Client: The target is N5-carboxyaminoimidazole ribonucleotide mutase: MVSAHRTPDKLFSFAESAEENGYQVIIAGAGGAAHLPGMIAAKTLVPVLGVPVQSAALSGVDSLYSIVQMPRGIPVGTLAIGKAGAANAALLAAQILATHDKELHQRLNDWRKAQTDEVLENPDPRGAA

The starting binder is: HVSPEELEREIRNYLEMKRNVEEEAEIIKKILKKLDPDISNVAIEFSFKYMLGGVEREKFLEFLLKN

Backbone model:
Amino acid sequence: MVSAHRTPDKLFSFAESAEENGYQVIIAGAGGAAHLPGMIAAKTLVPVLGVPVQSAALSGVDSLYSIVQMPRGIPVGTLAIGKAGAANAALLAAQILATHDKELHQRLNDWRKAQTDEVLENPDPRGAA
Amino acid sequence: HVSPEELEREIRNYLEMKRNVEEEAEIIKKILKKLDPDISNVAIEFSFKYMLGGVEREKFLEFLLKN
């Protein structure tokens, strides 16, 4: 995690300089009514992937609404609530980078193959491990 | 006006939110580092906002800035 404690001015400064600093994807997580992903997306052309953080009170629905309801023209690619969304945000960021990185593309292929082989080797639904 | 039971529940919800932020960010870091140990072109930014009794928590923001 790069930061969870930026002031509004520091957050905007980060977003405005993100492309110059070499970032090609920003994964932005927000819990509750936090509007971090949209605030970042409004200040940069670097793709922003939004992760709605799981919450006890509303099971992450408040997080999801704070991220997905972006105005026309300022997109945030929004993932599932919680750990599944976090994992898929990382994979999607890598997939975006892999469009111009052959080594990363191969590592992603290997990742998917290992995941598939694990399912084939453990067909028992009772959690063979 | 917040009862002791309501306050205790709100503190538990706050702490759970904080744990979830940390865990979800760690999942991202672990996957990216496993795919590319030298990865440096992905930024990870997490935050959360928590209201107690309808009041935005400026002390909470100040705490985050110090840590």

Consultant: All the structures and binding outcomes here are computed, not measured.

Client: I'm curious whether mutating binder phenylalanine 60 to tyrosine leaves the target bound more firmly.

Consultant: No, about as firmly, by prediction. Neither ring, on the binder's second strand, keeps in contact with the target, so the added hydroxyl has no evident partner. The starting design remains our template.

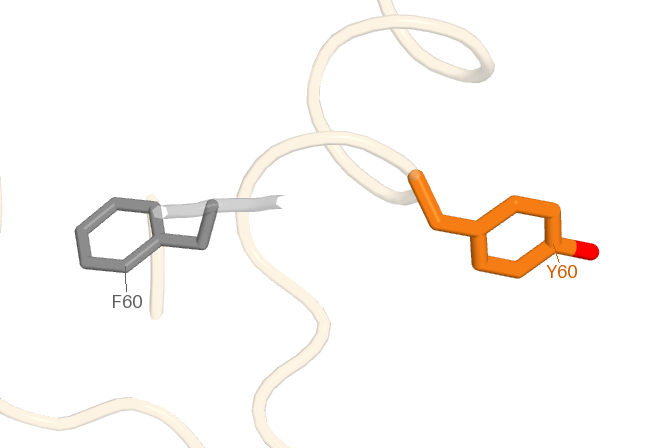
Phenylalanine 60 to tyrosine, with the old binder overlaid on the new pose, the old side chain gray and the new orange; target residues, otherwise blue, are too distant to appear. Only one of the repeated predictions is pictured each time, with dashes for its possible hydrogen bonds; the text goes by what most predictions agree on, which may be fewer bonds.

Client: Does glutamate 22 to phenylalanine make the binder less effective?

Consultant: No, it is predicted to bind more effectively. Glu22, on the binder's helix, has no lasting target contact, whereas Phe22 rests against target Val2. Binder Phe60 also gains packing against target Arg6, Leu11 and Leu36, while binder Ile44 and Phe46 lose some contacts. The benefit may come from both the new nonpolar contact and this wider rearrangement. This variant becomes the template.

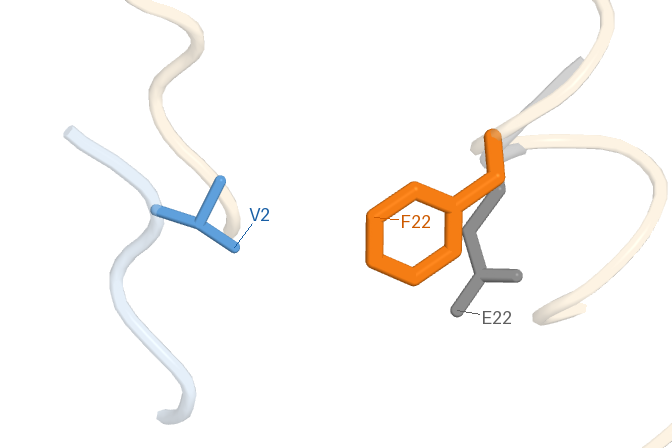
Glutamate 22 to phenylalanine, with target Val2.

Client: Tell me whether lysine 59 to glutamate favours or disfavours binding.

Consultant: It favours predicted binding. On the second strand, Lys59 only grazes target His5, while Glu59 settles against it. A carboxylate may suit the histidine better, and a like-charge encounter between binder Asp36 and target Asp101 also disappears. The template now carries Phe22 and Glu59.

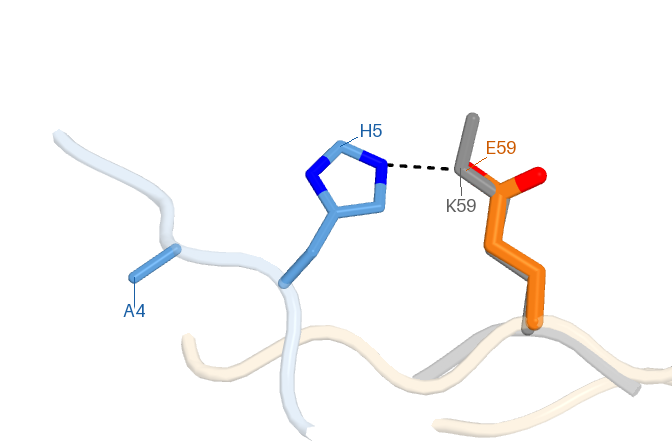
Lysine 59 to glutamate, with target Ala4 and His5.

Client: On this template, does phenylalanine 60 to tyrosine give better affinity?

Consultant: No, predicted affinity is about equal. The position now lies in the interface, but either residue hydrogen-bonds to the backbone of target Arg6 and lies against Arg6, Pro8, Leu11 and Leu36. The hydroxyl seems to add nothing, and Phe60 stays.

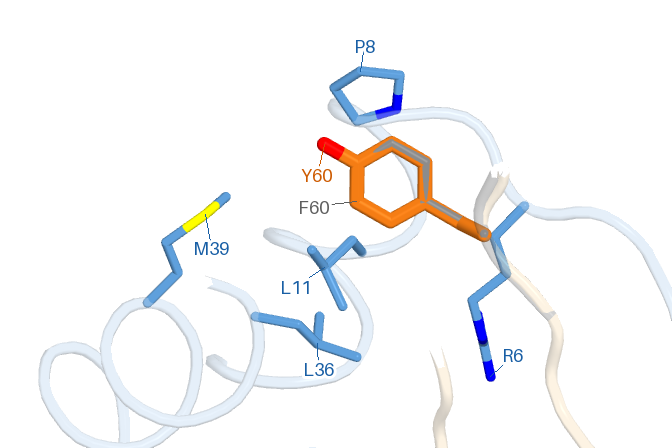
Phenylalanine 60 to tyrosine, with target Arg6, Pro8, Leu11 and Leu36.

Client: Any binding penalty from leucine 64 to histidine?

Consultant: None is predicted, and no bonus either. In the binder's final loop, both touch target Val2. Histidine shifts a backbone hydrogen bond from Val2 to Met1, touches Met1 and bonds to target Ser3. The cost of stripping water from polar groups may offset these gains. Leu64 stays.

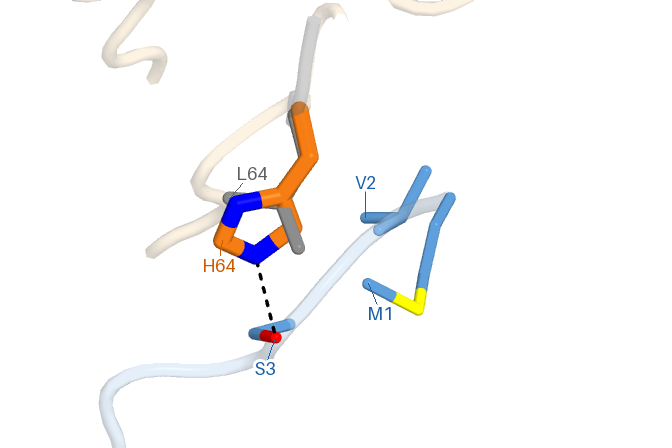
Leucine 64 to histidine, with target Met1, Val2 and Ser3.

Client: I'd appreciate your insight: does asparagine 20 to lysine hold the target more firmly?

Consultant: No, the modelled hold is about as firm. From the helix, Asn20 hydrogen-bonds to the backbone of target Gln54; lysine merely brushes Val53 and Gln54. That bond appears dispensable, though the template keeps Asn20.

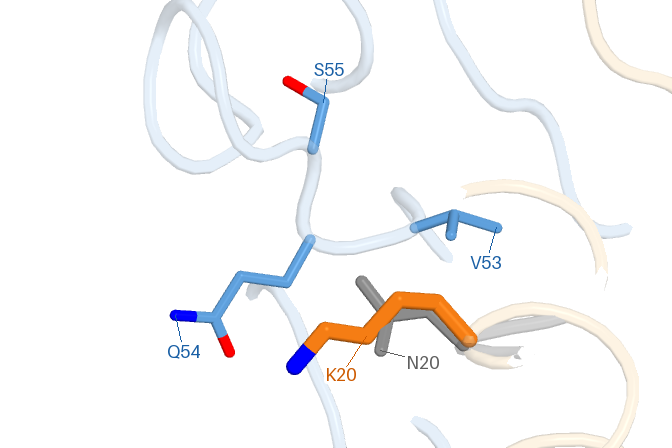
Asparagine 20 to lysine, with target Val53, Gln54 and Ser55.

Client: Does isoleucine 28 to threonine render the binder less effective?

Consultant: Yes, far less effective in the predictions. Ile28 reaches from the helix into a nonpolar patch formed by target Ile27, Ala86 and Ala90. Threonine still meets Ile27 and Ala90 and hydrogen-bonds to the Ala86 backbone, but that probably cannot repay losing hydrophobic bulk and burying a hydroxyl. Ile28 is retained.

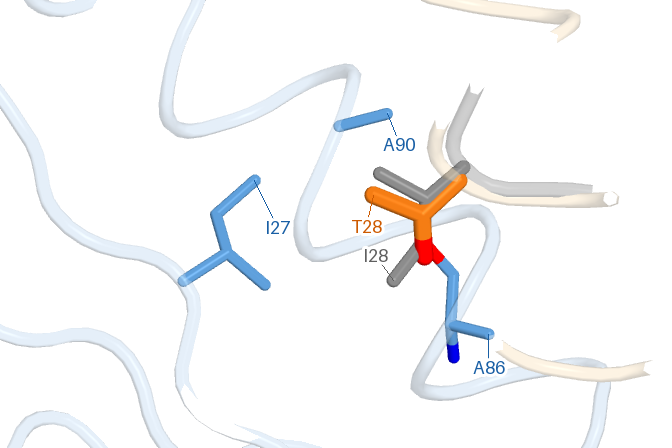
Isoleucine 28 to threonine, with target Ile27, Ala86 and Ala90.

Client: Comment on whether phenylalanine 48 to arginine favours or disfavours binding.

Consultant: It strongly disfavours computed binding. Phe48, on the first strand, covers target Gly31, whereas arginine leaves it and scarcely reaches Ala4. Binder Phe60 also loses target Leu11 and Leu36. Glycine exposes its backbone, which plausibly suits a flat ring better than a flexible, charged chain. Phe48 stays.

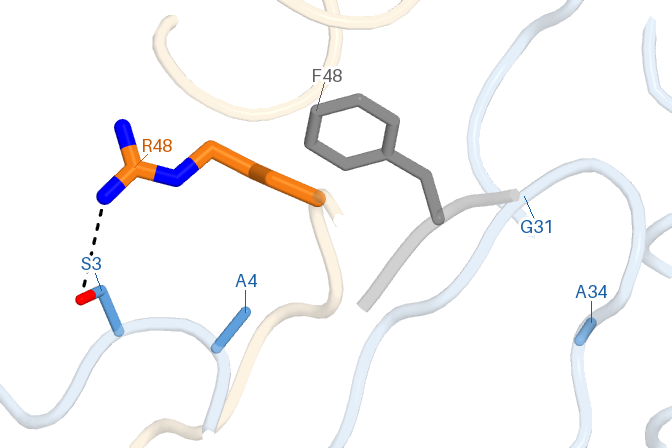
Phenylalanine 48 to arginine, with target Ser3, Ala4, Gly31 and Ala34.

Client: Does valine 21 to lysine give better affinity than the template has?

Consultant: No, much poorer predicted affinity. Val21, on the helix, sits against target Val53. Lysine hardly touches that residue, and binder Met17 loses it too, suggesting that the charge disrupts a small hydrophobic cluster. Val21 is kept.

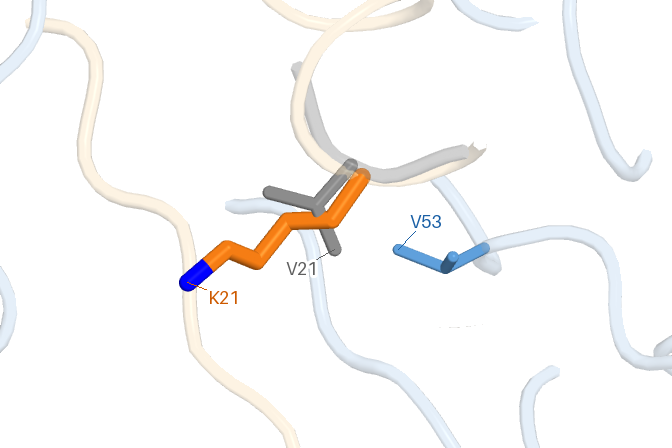
Valine 21 to lysine, with target Val53.

Client: Is there a binding penalty from leucine 35 to isoleucine?

Consultant: Neither penalty nor bonus is expected. At the helix's end, both nestle against target Leu108 and Trp111, while a hydrogen bond from the binder backbone to target Arg107 gives way to packing. Either hydrophobic shape seems adequate, and Leu35 remains.

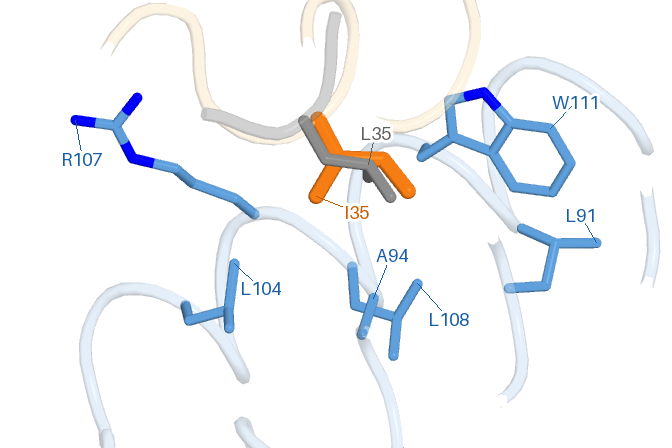
Leucine 35 to isoleucine, with target Arg107, Leu108 and Trp111.

Client: I wonder whether binder isoleucine 27 to valine leaves the target bound more firmly.

Consultant: No, about as firmly, as modelled. Valine is smaller but reaches the same target residues from the helix: Lys83, Ala86 and Ala87. The extra carbon appears unnecessary. The template is unchanged.

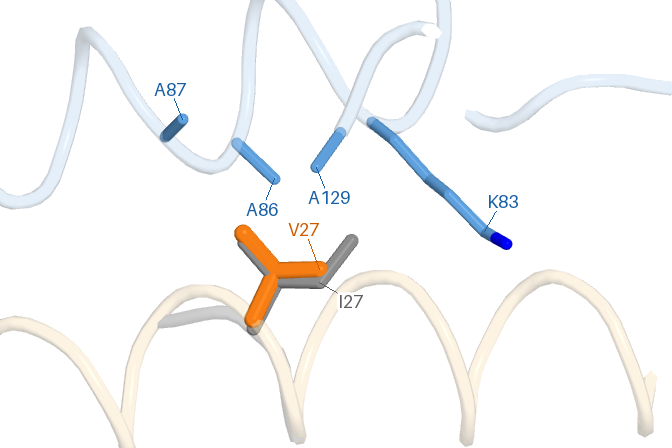
Isoleucine 27 to valine, with target Lys83, Ala86 and Ala87.

Client: Does alanine 43 to arginine make binding less effective?

Consultant: No, it is predicted to be about equally effective. This first-strand position keeps its backbone bonds to target Val25 and Ile27 and its packing against Phe14, Tyr23 and Ile26. Arginine adds a hydrogen bond to Tyr23, but binder Asp36 loses its salt bridge to target Arg107, perhaps cancelling the gain. Ala43 stays.

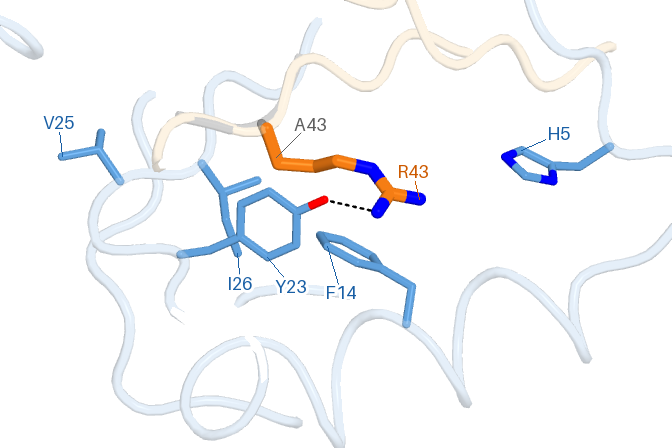
Alanine 43 to arginine, with target Phe14, Tyr23, Val25 and Ile26.

Client: Would you say glutamate 24 to leucine favours or disfavours binding?

Consultant: Neither, by prediction. Both helix residues contact target Val53, Gly82 and Ala86. Leucine gives up a hydrogen bond to the target's Gln54 backbone and picks up packing against Lys83, apparently an even trade. Glu24 remains.

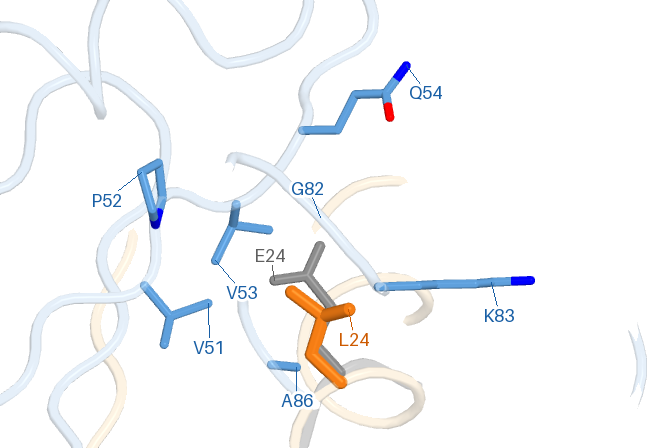
Glutamate 24 to leucine, with target Val53, Gln54, Gly82, Lys83 and Ala86.

Client: Does glutamate 16 to glycine improve on the template's affinity?

Consultant: No, computed affinity is about the same. Glu16 leans from the helix onto target Ala56, and glycine makes no persistent contact, so that interaction probably contributes little. The template keeps Glu16.

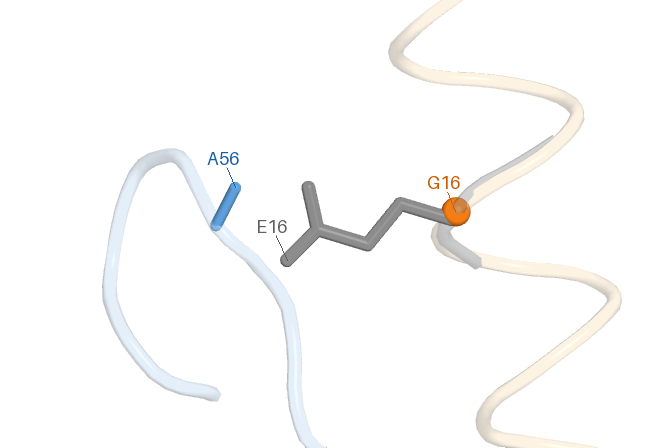
Glutamate 16 to glycine, with target Ala56.

Client: Any cost to binding from glutamate 45 to isoleucine?

Consultant: None is predicted, nor any gain. On the first strand, Glu45 forms a salt bridge with target Arg6 and touches Phe14 and Ile40. Isoleucine instead meets Leu11, Phe14 and Leu36, preserving the backbone bonds to target Ile27 and Gly29. Nonpolar packing may substitute for the charge pair. Glu45 stays.

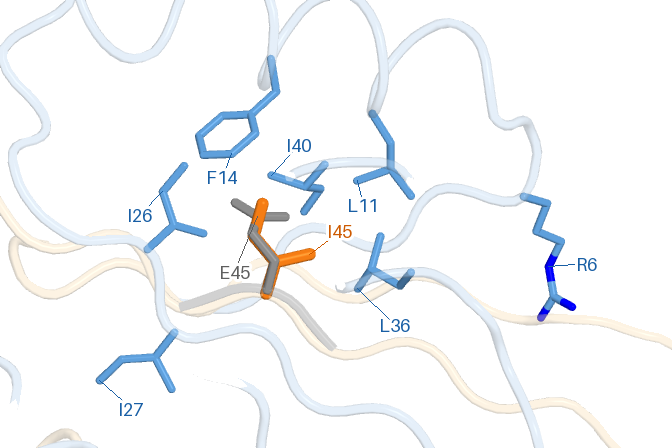
Glutamate 45 to isoleucine, with target Arg6, Leu11, Phe14, Leu36 and Ile40.

Client: I'm curious whether alanine 43 to glycine leaves the target held more firmly.

Consultant: No, the predicted hold is much the same. Removing the methyl loses packing against target Phe14, Tyr23 and Ile26, but the backbone bonds to target Val25 and Ile27 survive. Together with the arginine variant, this suggests that the backbone matters most here. Ala43 is kept.

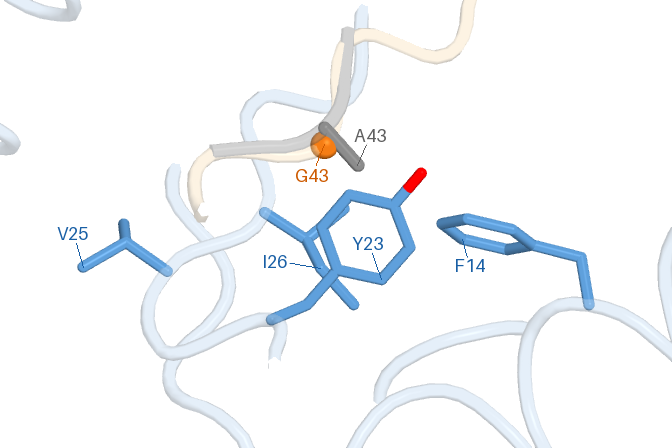
Alanine 43 to glycine, with target Phe14, Tyr23, Val25 and Ile26.

Client: Which design comes out best overall?

Consultant: The one combining glutamate 22 to phenylalanine with lysine 59 to glutamate, predicted to bind far better than the start: HVSPEELEREIRNYLEMKRNVFEEAEIIKKILKKLDPDISNVAIEFSFKYMLGGVEREEFLEFLLKN

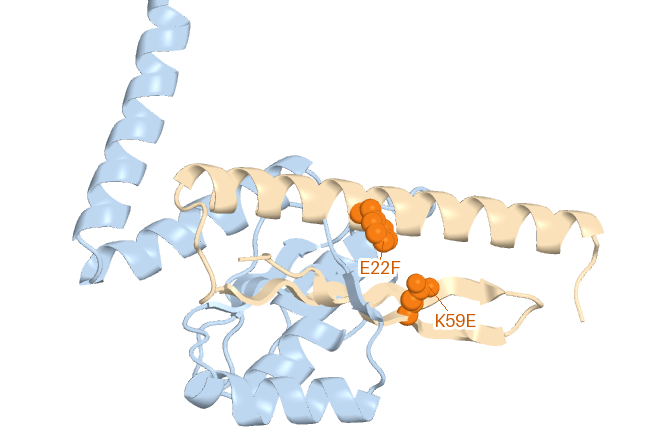
The final complex, with the target pale blue, the binder pale orange and the mutated side chains Phe22 and Glu59 as orange spheres.

Client: So what does this target want from a binder?

Consultant: The predictions favour a helix with a hydrophobic face, alongside strands that pair with the target's backbone. Binder residues 41 to 49 run along target Gln24 to Gly31, and binder residues 60 to 64 along target Val2 to Arg6.

The clearest side-chain preferences are nonpolar: binder Val21 against target Val53, binder Ile28 against target Ile27, Ala86 and Ala90, and binder Phe48 over target Gly31. Glutamate is favoured at 59, beside target His5, and phenylalanine at 22, although its contact with target Val2 does not persist in the final design, so its benefit may be indirect.

Elsewhere there is latitude. Binder positions 27 and 35 accept similar aliphatic residues, 60 takes either aromatic ring tried, and 16, 20, 24, 43, 45 and 64 tolerate quite different chemistry, at least individually. The predictions argue against polar or charged replacements at 21, 28 and 48, and against assuming that an extra hydrogen bond will strengthen binding.